# A minibinder against PA3753

The target is the uncharacterized protein PA3753 from Pseudomonas aeruginosa.

Target sequence: MKYRLGDARVETHPDSWIAPSAAVIGKVRLDAGASVWFGAVLRGDNELIHIGEHSNVQDGSVMHTDMGYPLTLGKGVTVGHNAMLHGCSVGDYSLVGINAVILNGAKIGKYCIIGANALIPEGKEIPDGSLVMGSPGKVVRELSEPQKKMLEASAAHYVHNARRYARDLVEDPA

Starting binder sequence: SPAVSREAVEALAALLAMARKAKAAGLSEAARREIQSLLDQILNRFGPYIEEDDKGRAKELIRQIEEILR

Backbone model:
Amino acid sequence: MKYRLGDARVETHPDSWIAPSAAVIGKVRLDAGASVWFGAVLRGDNELIHIGEHSNVQDGSVMHTDMGYPLTLGKGVTVGHNAMLHGCSVGDYSLVGINAVILNGAKIGKYCIIGANALIPEGKEIPDGSLVMGSPGKVVRELSEPQKKMLEASAAHYVHNARRYARDLVEDPA
Amino acid sequence: SPAVSREAVEALAALLAMARKAKAAGLSEAARREIQSLLDQILNRFGPYIEEDDKGRAKELIRQIEEILR
């Protein structure tokens, strides 16, 4: 469900998709192929929340911002289930693991994996191609080339799946 | 989707290149386990989406990776 907050309106590309049970509010922009899944909450009542091309925000994830801390996902970003992102940036083709937390001012590079349950503290900068694990998150190694290709495959899969849901999902009255 | 199929095949091709490099370096037990784990992940997550036009190449890539791991 999209919600306007006064004059702040959600901007969606025609090729984007928002699940019925998601709440997308105010200053939020979804680019082409972007998708927001069931029970996710994107609350754009401060700085812009920008969901870049082919990016997906999976079930139950929460996004919010503080003034001075916009939230930006690049191209082909995957945000796993139940993740908490607050006023941060995530570079192209990165994956935010299930139940991970990323705080204000954190900057995640391109082709990163943030491990499940990881915590990225305020202002932390993660170099491109990093595998990050733990709370607080630590870079444990660089990704291999197959892992980078898998990140691209994951993004492509969610674009395909969002189009399937946009076409085929209907409420079952029976 | 053709895009998912192509990306899955490219992941397999990259894994074969990694496996060949590891074999040339003596194929450590750690490298063997990592390559096997990545092969399993690619197949479990994206294998169902490999389209008919890509299946021949995917099978050949898998066979070559498995030969290195044997």

All structures and binding effects described here are computed, not measured.

## The two binder helices at the target surface

Round 1 is p.Ala11Tyr, and the predicted interaction with the target is greatly weakened. Ala11, on binder helix 1, sits against target Lys149, whereas the variant has no reliably placed complex. A methyl group probably fits where an aromatic ring cannot. The starting sequence remains the working design.

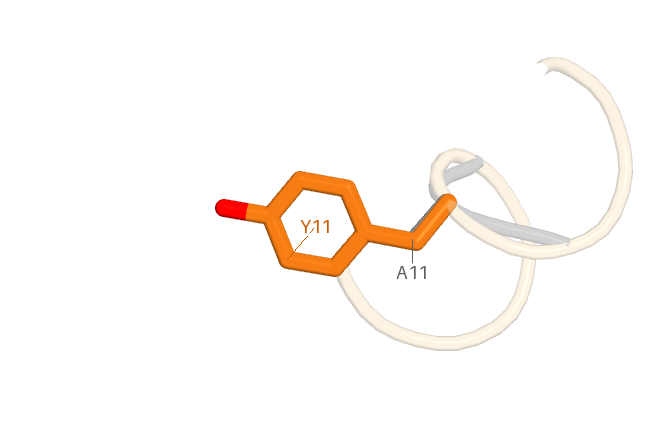
Close-up of p.Ala11Tyr with the old binder overlaid on the new pose, the old side chain gray and the new one orange; target residues, blue in close-ups, are too distant to appear. These views use one predicted model apiece and draw its polar contacts as dashes; the discussion ignores those that don't recur across predictions.

In round 2, p.Glu7Tyr is predicted to make a tighter binder than the working design. Glu7, on binder helix 1, touches target Glu152 and Ala153, placing negative charge beside negative charge. Tyrosine keeps those contacts and reaches target Ala156. Relief of repulsion and broader packing may both contribute, and the replacement is kept.

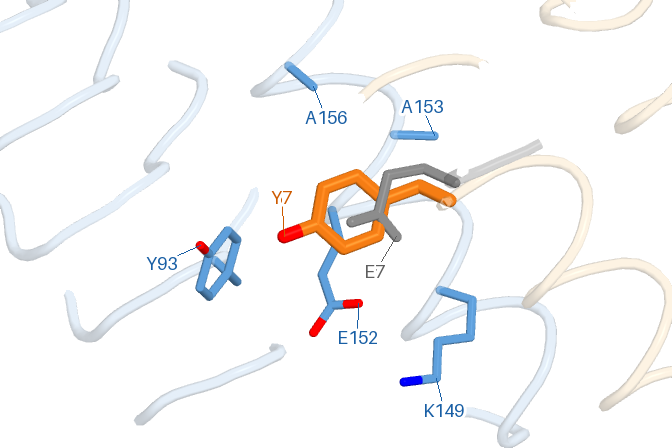
The p.Glu7Tyr site with target Lys149, Glu152, Ala153 and Ala156.

Round 3 tests p.Phe46Met, and predicted affinity goes sharply down. Phe46, on binder helix 2, covers target Met150, Ala153 and Ser154. With methionine, the binder's placement becomes uncertain. Both residues are hydrophobic, which suggests that the flat, rigid shape of the ring matters too.

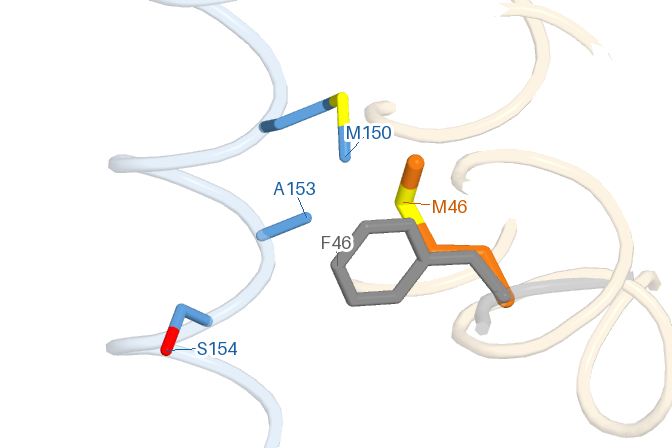
The p.Phe46Met site with target Met150, Ala153 and Ser154.

After p.Leu15Ser in round 4, modelled binding is worse than that of the working design. Leu15, on binder helix 1, rests on target Pro146, which serine only grazes. Elsewhere, binder Glu10 gains packing with target Lys149, and binder Gln41 leaves target Met150. The proline ring probably prefers a nonpolar partner to a small hydroxyl group.

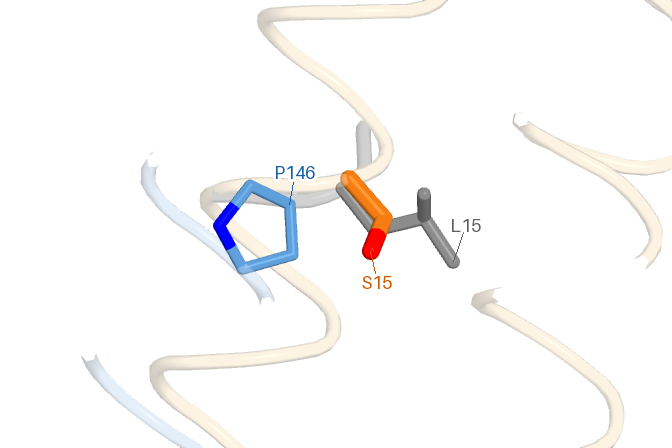
The p.Leu15Ser site with target Pro146.

## Along the target helix and its flanks

In the p.Ala14Leu variant of round 5, the predicted interaction is strengthened. Ala14, on binder helix 1, meets target Glu145 and Pro146. Leucine also reaches target Lys149, which gains packing from binder Tyr7, Glu10 and Ala11, while binder Leu38 loses target Pro146. A longer side chain plausibly covers the start of the target helix better. Leu14 joins Tyr7 in the working design.

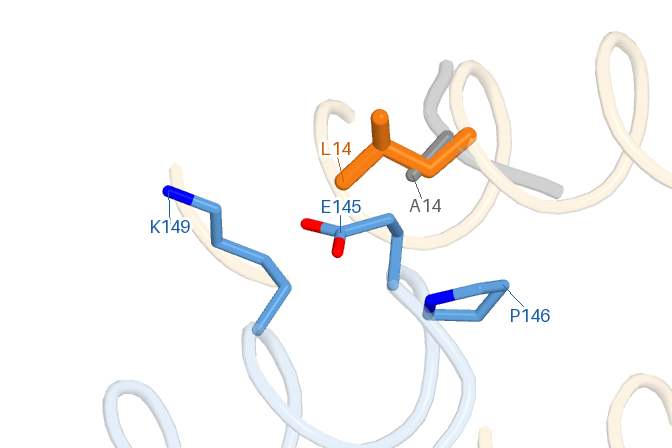
The p.Ala14Leu site with target Glu145, Pro146 and Lys149.

Round 6, p.Tyr49Asn, is expected to give a looser binder. Tyr49, on binder helix 2, lies against target His157, but asparagine hardly reaches it. Binder Gln41 also loses contact with target Met150. The short amide seems a poor substitute for a broad ring beside the histidine.

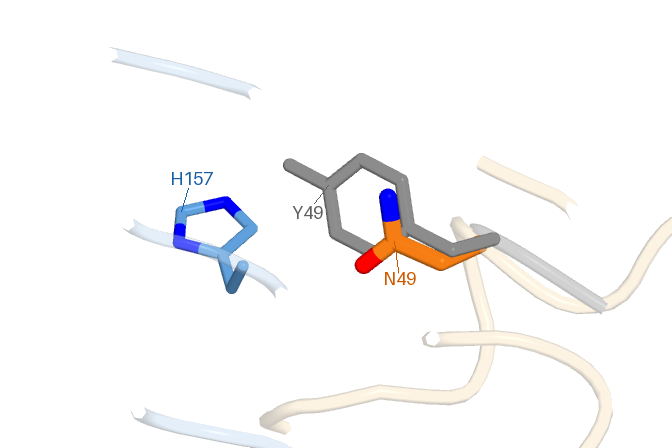
The p.Tyr49Asn site with target His157.

With p.Phe46Gly in round 7, predicted affinity falls steeply. Glycine removes the entire side chain that covers target Met150, Ala153 and Ser154, and no dependable pose emerges. Lost packing is a likely cause, and glycine's flexibility may also destabilize binder helix 2.

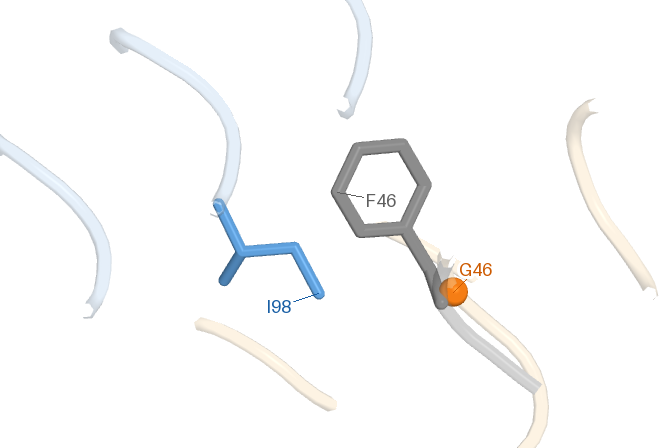
Overlay of the old binder on the p.Phe46Gly pose, with target Ile98.

After p.Glu34Gln in round 8, computed binding is far worse than the working design's. Glu34, on binder helix 2, forms a salt bridge with target Arg141 in the starting model, though it only brushes that residue in the working design. Glutamine has a similar size but no charge, and the variant cannot be placed with confidence. Charge attraction may matter, but so faint a contact does not fully explain the loss.

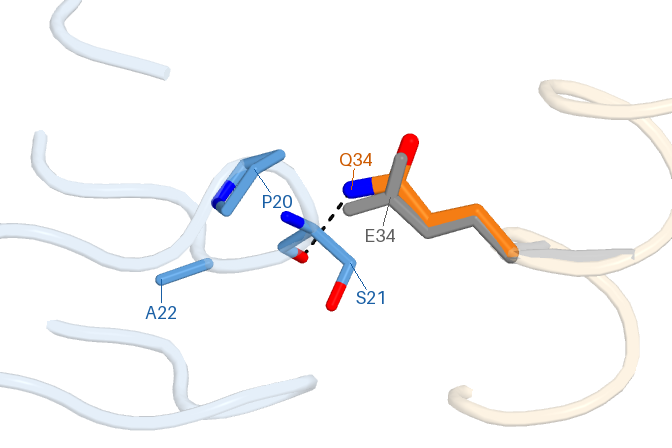
Overlay of the old binder on the p.Glu34Gln pose, with target Pro20, Ser21 and Ala22.

Round 9 introduces p.Val4Asp, and the modelled interaction is severely weakened. Val4, early in binder helix 1, nestles against target Ala156 and His157. The aspartate variant has no well-defined binding position, perhaps because stripping water from a carboxylate is costly at a site suited to nonpolar packing.

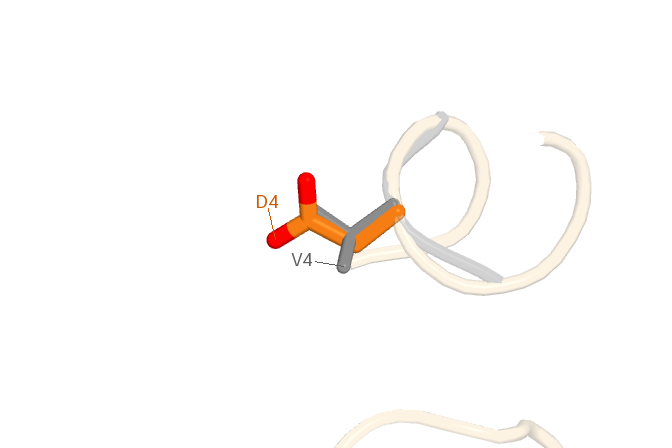
Overlay of the old binder on the p.Val4Asp pose, with no target residue near enough to draw.

In round 10, p.Phe46Tyr is predicted to make a much looser binder. Only a hydroxyl is added to the ring that faces target Met150, Ala153 and Ser154, yet the pose becomes unreliable. Taken with methionine and glycine, this suggests a snug site that needs the ring and cannot accommodate a polar tip.

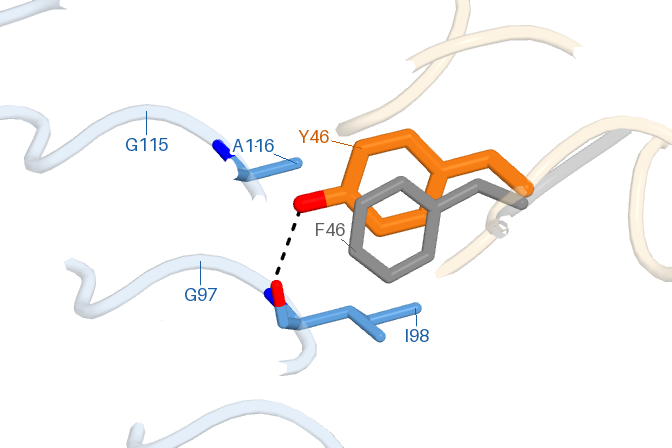
Overlay of the old binder on the p.Phe46Tyr pose, with target Gly97, Ile98, Gly115 and Ala116.

## Binder helix 1 around target Lys149

Round 11 is p.Leu14Ile, and predicted affinity drops sharply. Binder Leu14 contacts target Glu145, Pro146 and Lys149, while its isomer yields no trustworthy complex. Isoleucine branches at the beta carbon, next to the backbone, where its bulk may crowd the interface.

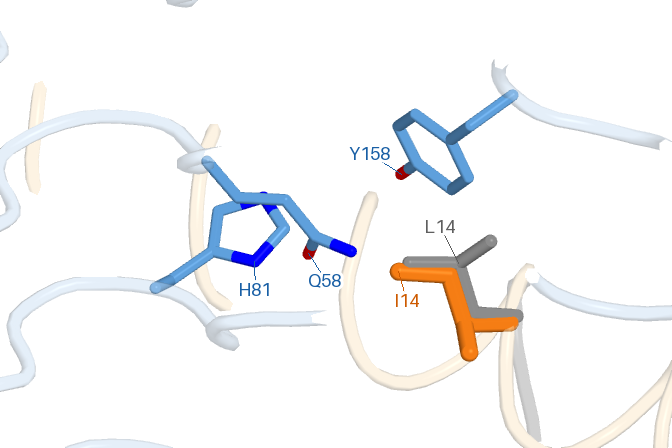
Overlay of the old binder on the p.Leu14Ile pose, with target Gln58, His81 and Tyr158.

After p.Glu10Tyr in round 12, predicted binding is far poorer than that of the working design. Binder Glu10 lies along target Lys149 and forms a salt bridge with it. Tyrosine leaves the binding position unresolved, probably because that charge pair is gone. Compare binder position 7, where the same exchange removes a glutamate that faces another acid.

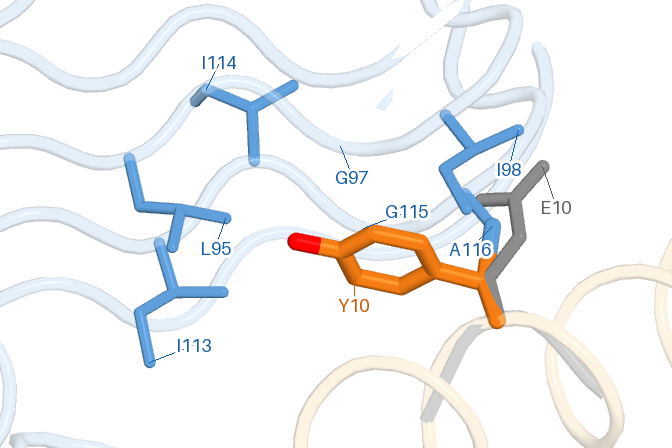
Overlay of the old binder on the p.Glu10Tyr pose, with target residues including Leu95, Ile98, Ile113 and Ile114.

In the p.Leu14Glu variant of round 13, the computed interaction is roughly preserved. Glutamate keeps leucine's contacts with target Glu145 and Pro146, despite sharing the former's charge. Target Lys149 loses packing from binder positions 7, 11 and 14, binder Met18 leaves target Ser144, and binder Leu38 gains target Pro146. Length without beta branching may therefore matter more here than hydrophobicity or reaching the lysine. The working design retains Leu14.

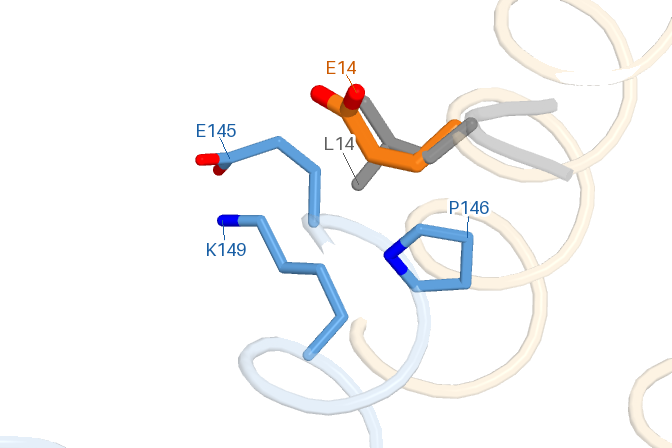
The p.Leu14Glu site with target Glu145, Pro146 and Lys149.

Round 14 repeats p.Ala11Tyr on the current working design, and it is again expected to make a far looser binder. Alanine's contact with target Lys149 gives way to an uncertain pose. Binder Tyr7 and Leu14 apparently create no room for a ring between them.

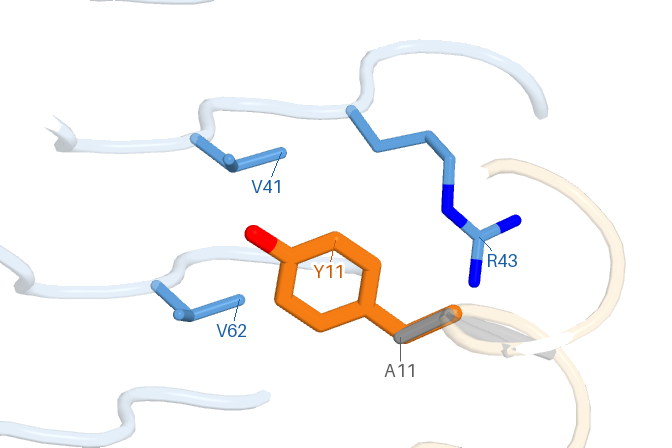
Overlay of the old binder on the p.Ala11Tyr pose, with target Val41, Arg43 and Val62.

## Packing positions and their neighbors

With p.Val4Ile in round 15, predicted affinity stays about level. Isoleucine keeps valine's contacts with target Ala156 and His157 and extends to target His160. Either branched nonpolar residue seems suitable, and the added contact brings no clear benefit. Binder Val4 stays.

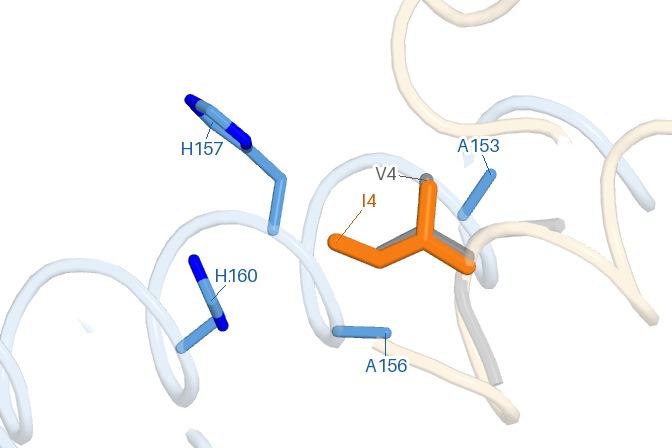
The p.Val4Ile site with target Ala153, Ala156, His157 and His160.

After p.Leu15Val in round 16, modelled binding is on par with the working design's. Unlike serine, valine maintains the packing against target Pro146. Binder Leu38 also picks up that proline, while binder Met18 loses target Ser144. Nonpolar character appears to count for more than exact size. Binder Leu15 is retained.

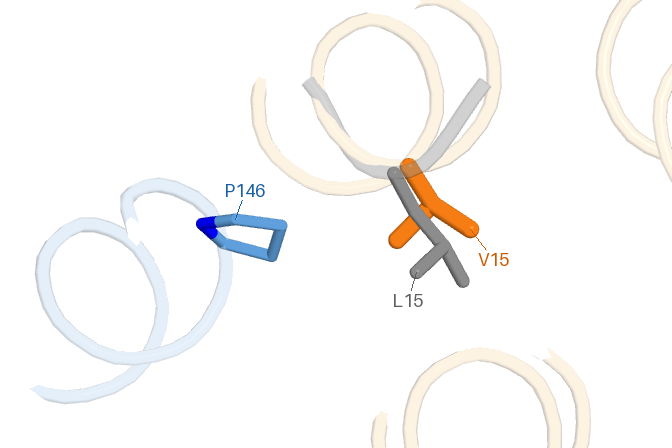
The p.Leu15Val site with target Pro146.

Round 17 brings p.Arg45Trp, and the predicted interaction is weakened. Both side chains lean on target Met150 from binder helix 2, although binder Gln41 loses its contact with that methionine. Arginine's flexible chain may fit better than a rigid indole, but the contacts do not settle the cause.

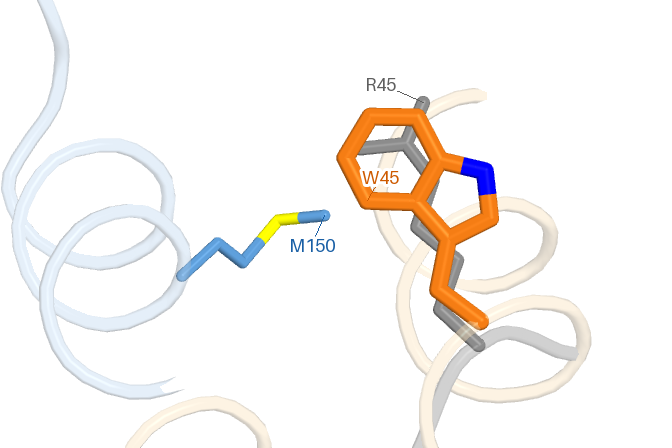
The p.Arg45Trp site with target Met150.

In round 18, p.Ala8Thr is predicted to make a tighter binder. Neither residue at this position on binder helix 1 touches the target consistently, so the contacts leave the gain unexplained. Binder Gln41 loses target Met150 here too, a warning against blaming earlier declines on that loss. Thr8 enters the working design.

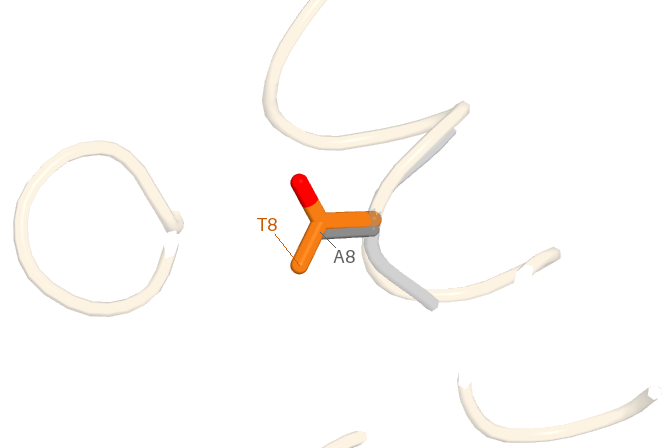
The p.Ala8Thr site, with no target residue near enough to draw.

Round 19 is p.Leu14Ala, and predicted affinity goes down. Alanine still meets target Glu145 and Pro146, but binder positions 7, 11 and 14 lose target Lys149, and binder Met18 loses target Ser144. Binder Leu38 gains target Pro146, and binder Glu10 approaches the like-charged target Glu152. Glutamate at binder position 14 tolerates similar packing losses, so alanine's shortness is a plausible cause. Leucine stays.

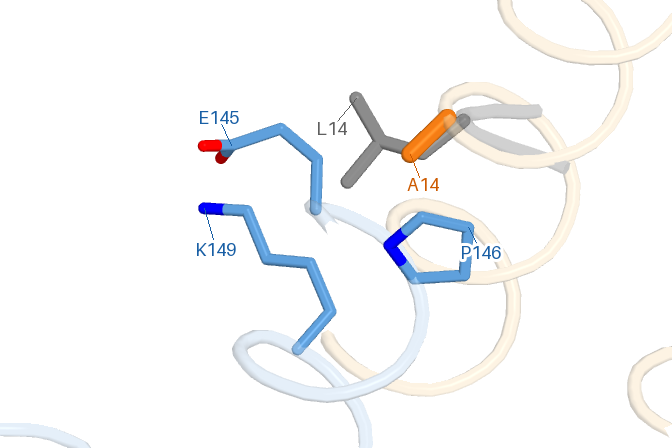
The p.Leu14Ala site with target Glu145, Pro146 and Lys149.

## The whole interface

The best design carries p.Glu7Tyr, p.Ala8Thr and p.Ala14Leu. It is predicted to bind far better than the starting design, and its interface is modelled with confidence.

Final binder sequence: SPAVSRYTVEALALLLAMARKAKAAGLSEAARREIQSLLDQILNRFGPYIEEDDKGRAKELIRQIEEILR

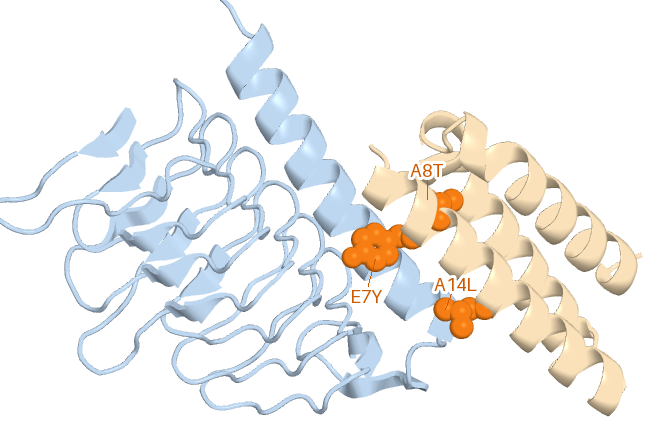
The final complex, with the target pale blue, the binder pale orange and the side chains that differ from the start as orange spheres.

The predictions favor a binder that lays two helices against the target helix from Glu145 to His160. On binder helix 1, they favor valine or isoleucine at position 4, tyrosine at 7 beside target Glu152, a small alanine at 11, and leucine or valine at 15 against target Pro146. Binder position 14 does best with a longer side chain lacking a beta branch, such as leucine or glutamate. Threonine is preferred to alanine at binder position 8, for reasons that remain unclear.

On binder helix 2, the predictions favor Phe46 over target Met150, Ala153 and Ser154, supported by binder Arg45 on the same methionine and binder Tyr49 on target His157. They also favor keeping binder Glu10 and Glu34 acidic, opposite target Lys149 and Arg141. In the binder, they argue against aspartate at 4, a large ring at 11, tryptophan at 45, isoleucine or alanine at 14, short polar residues at 15 and 49, and every tested substitute for Phe46.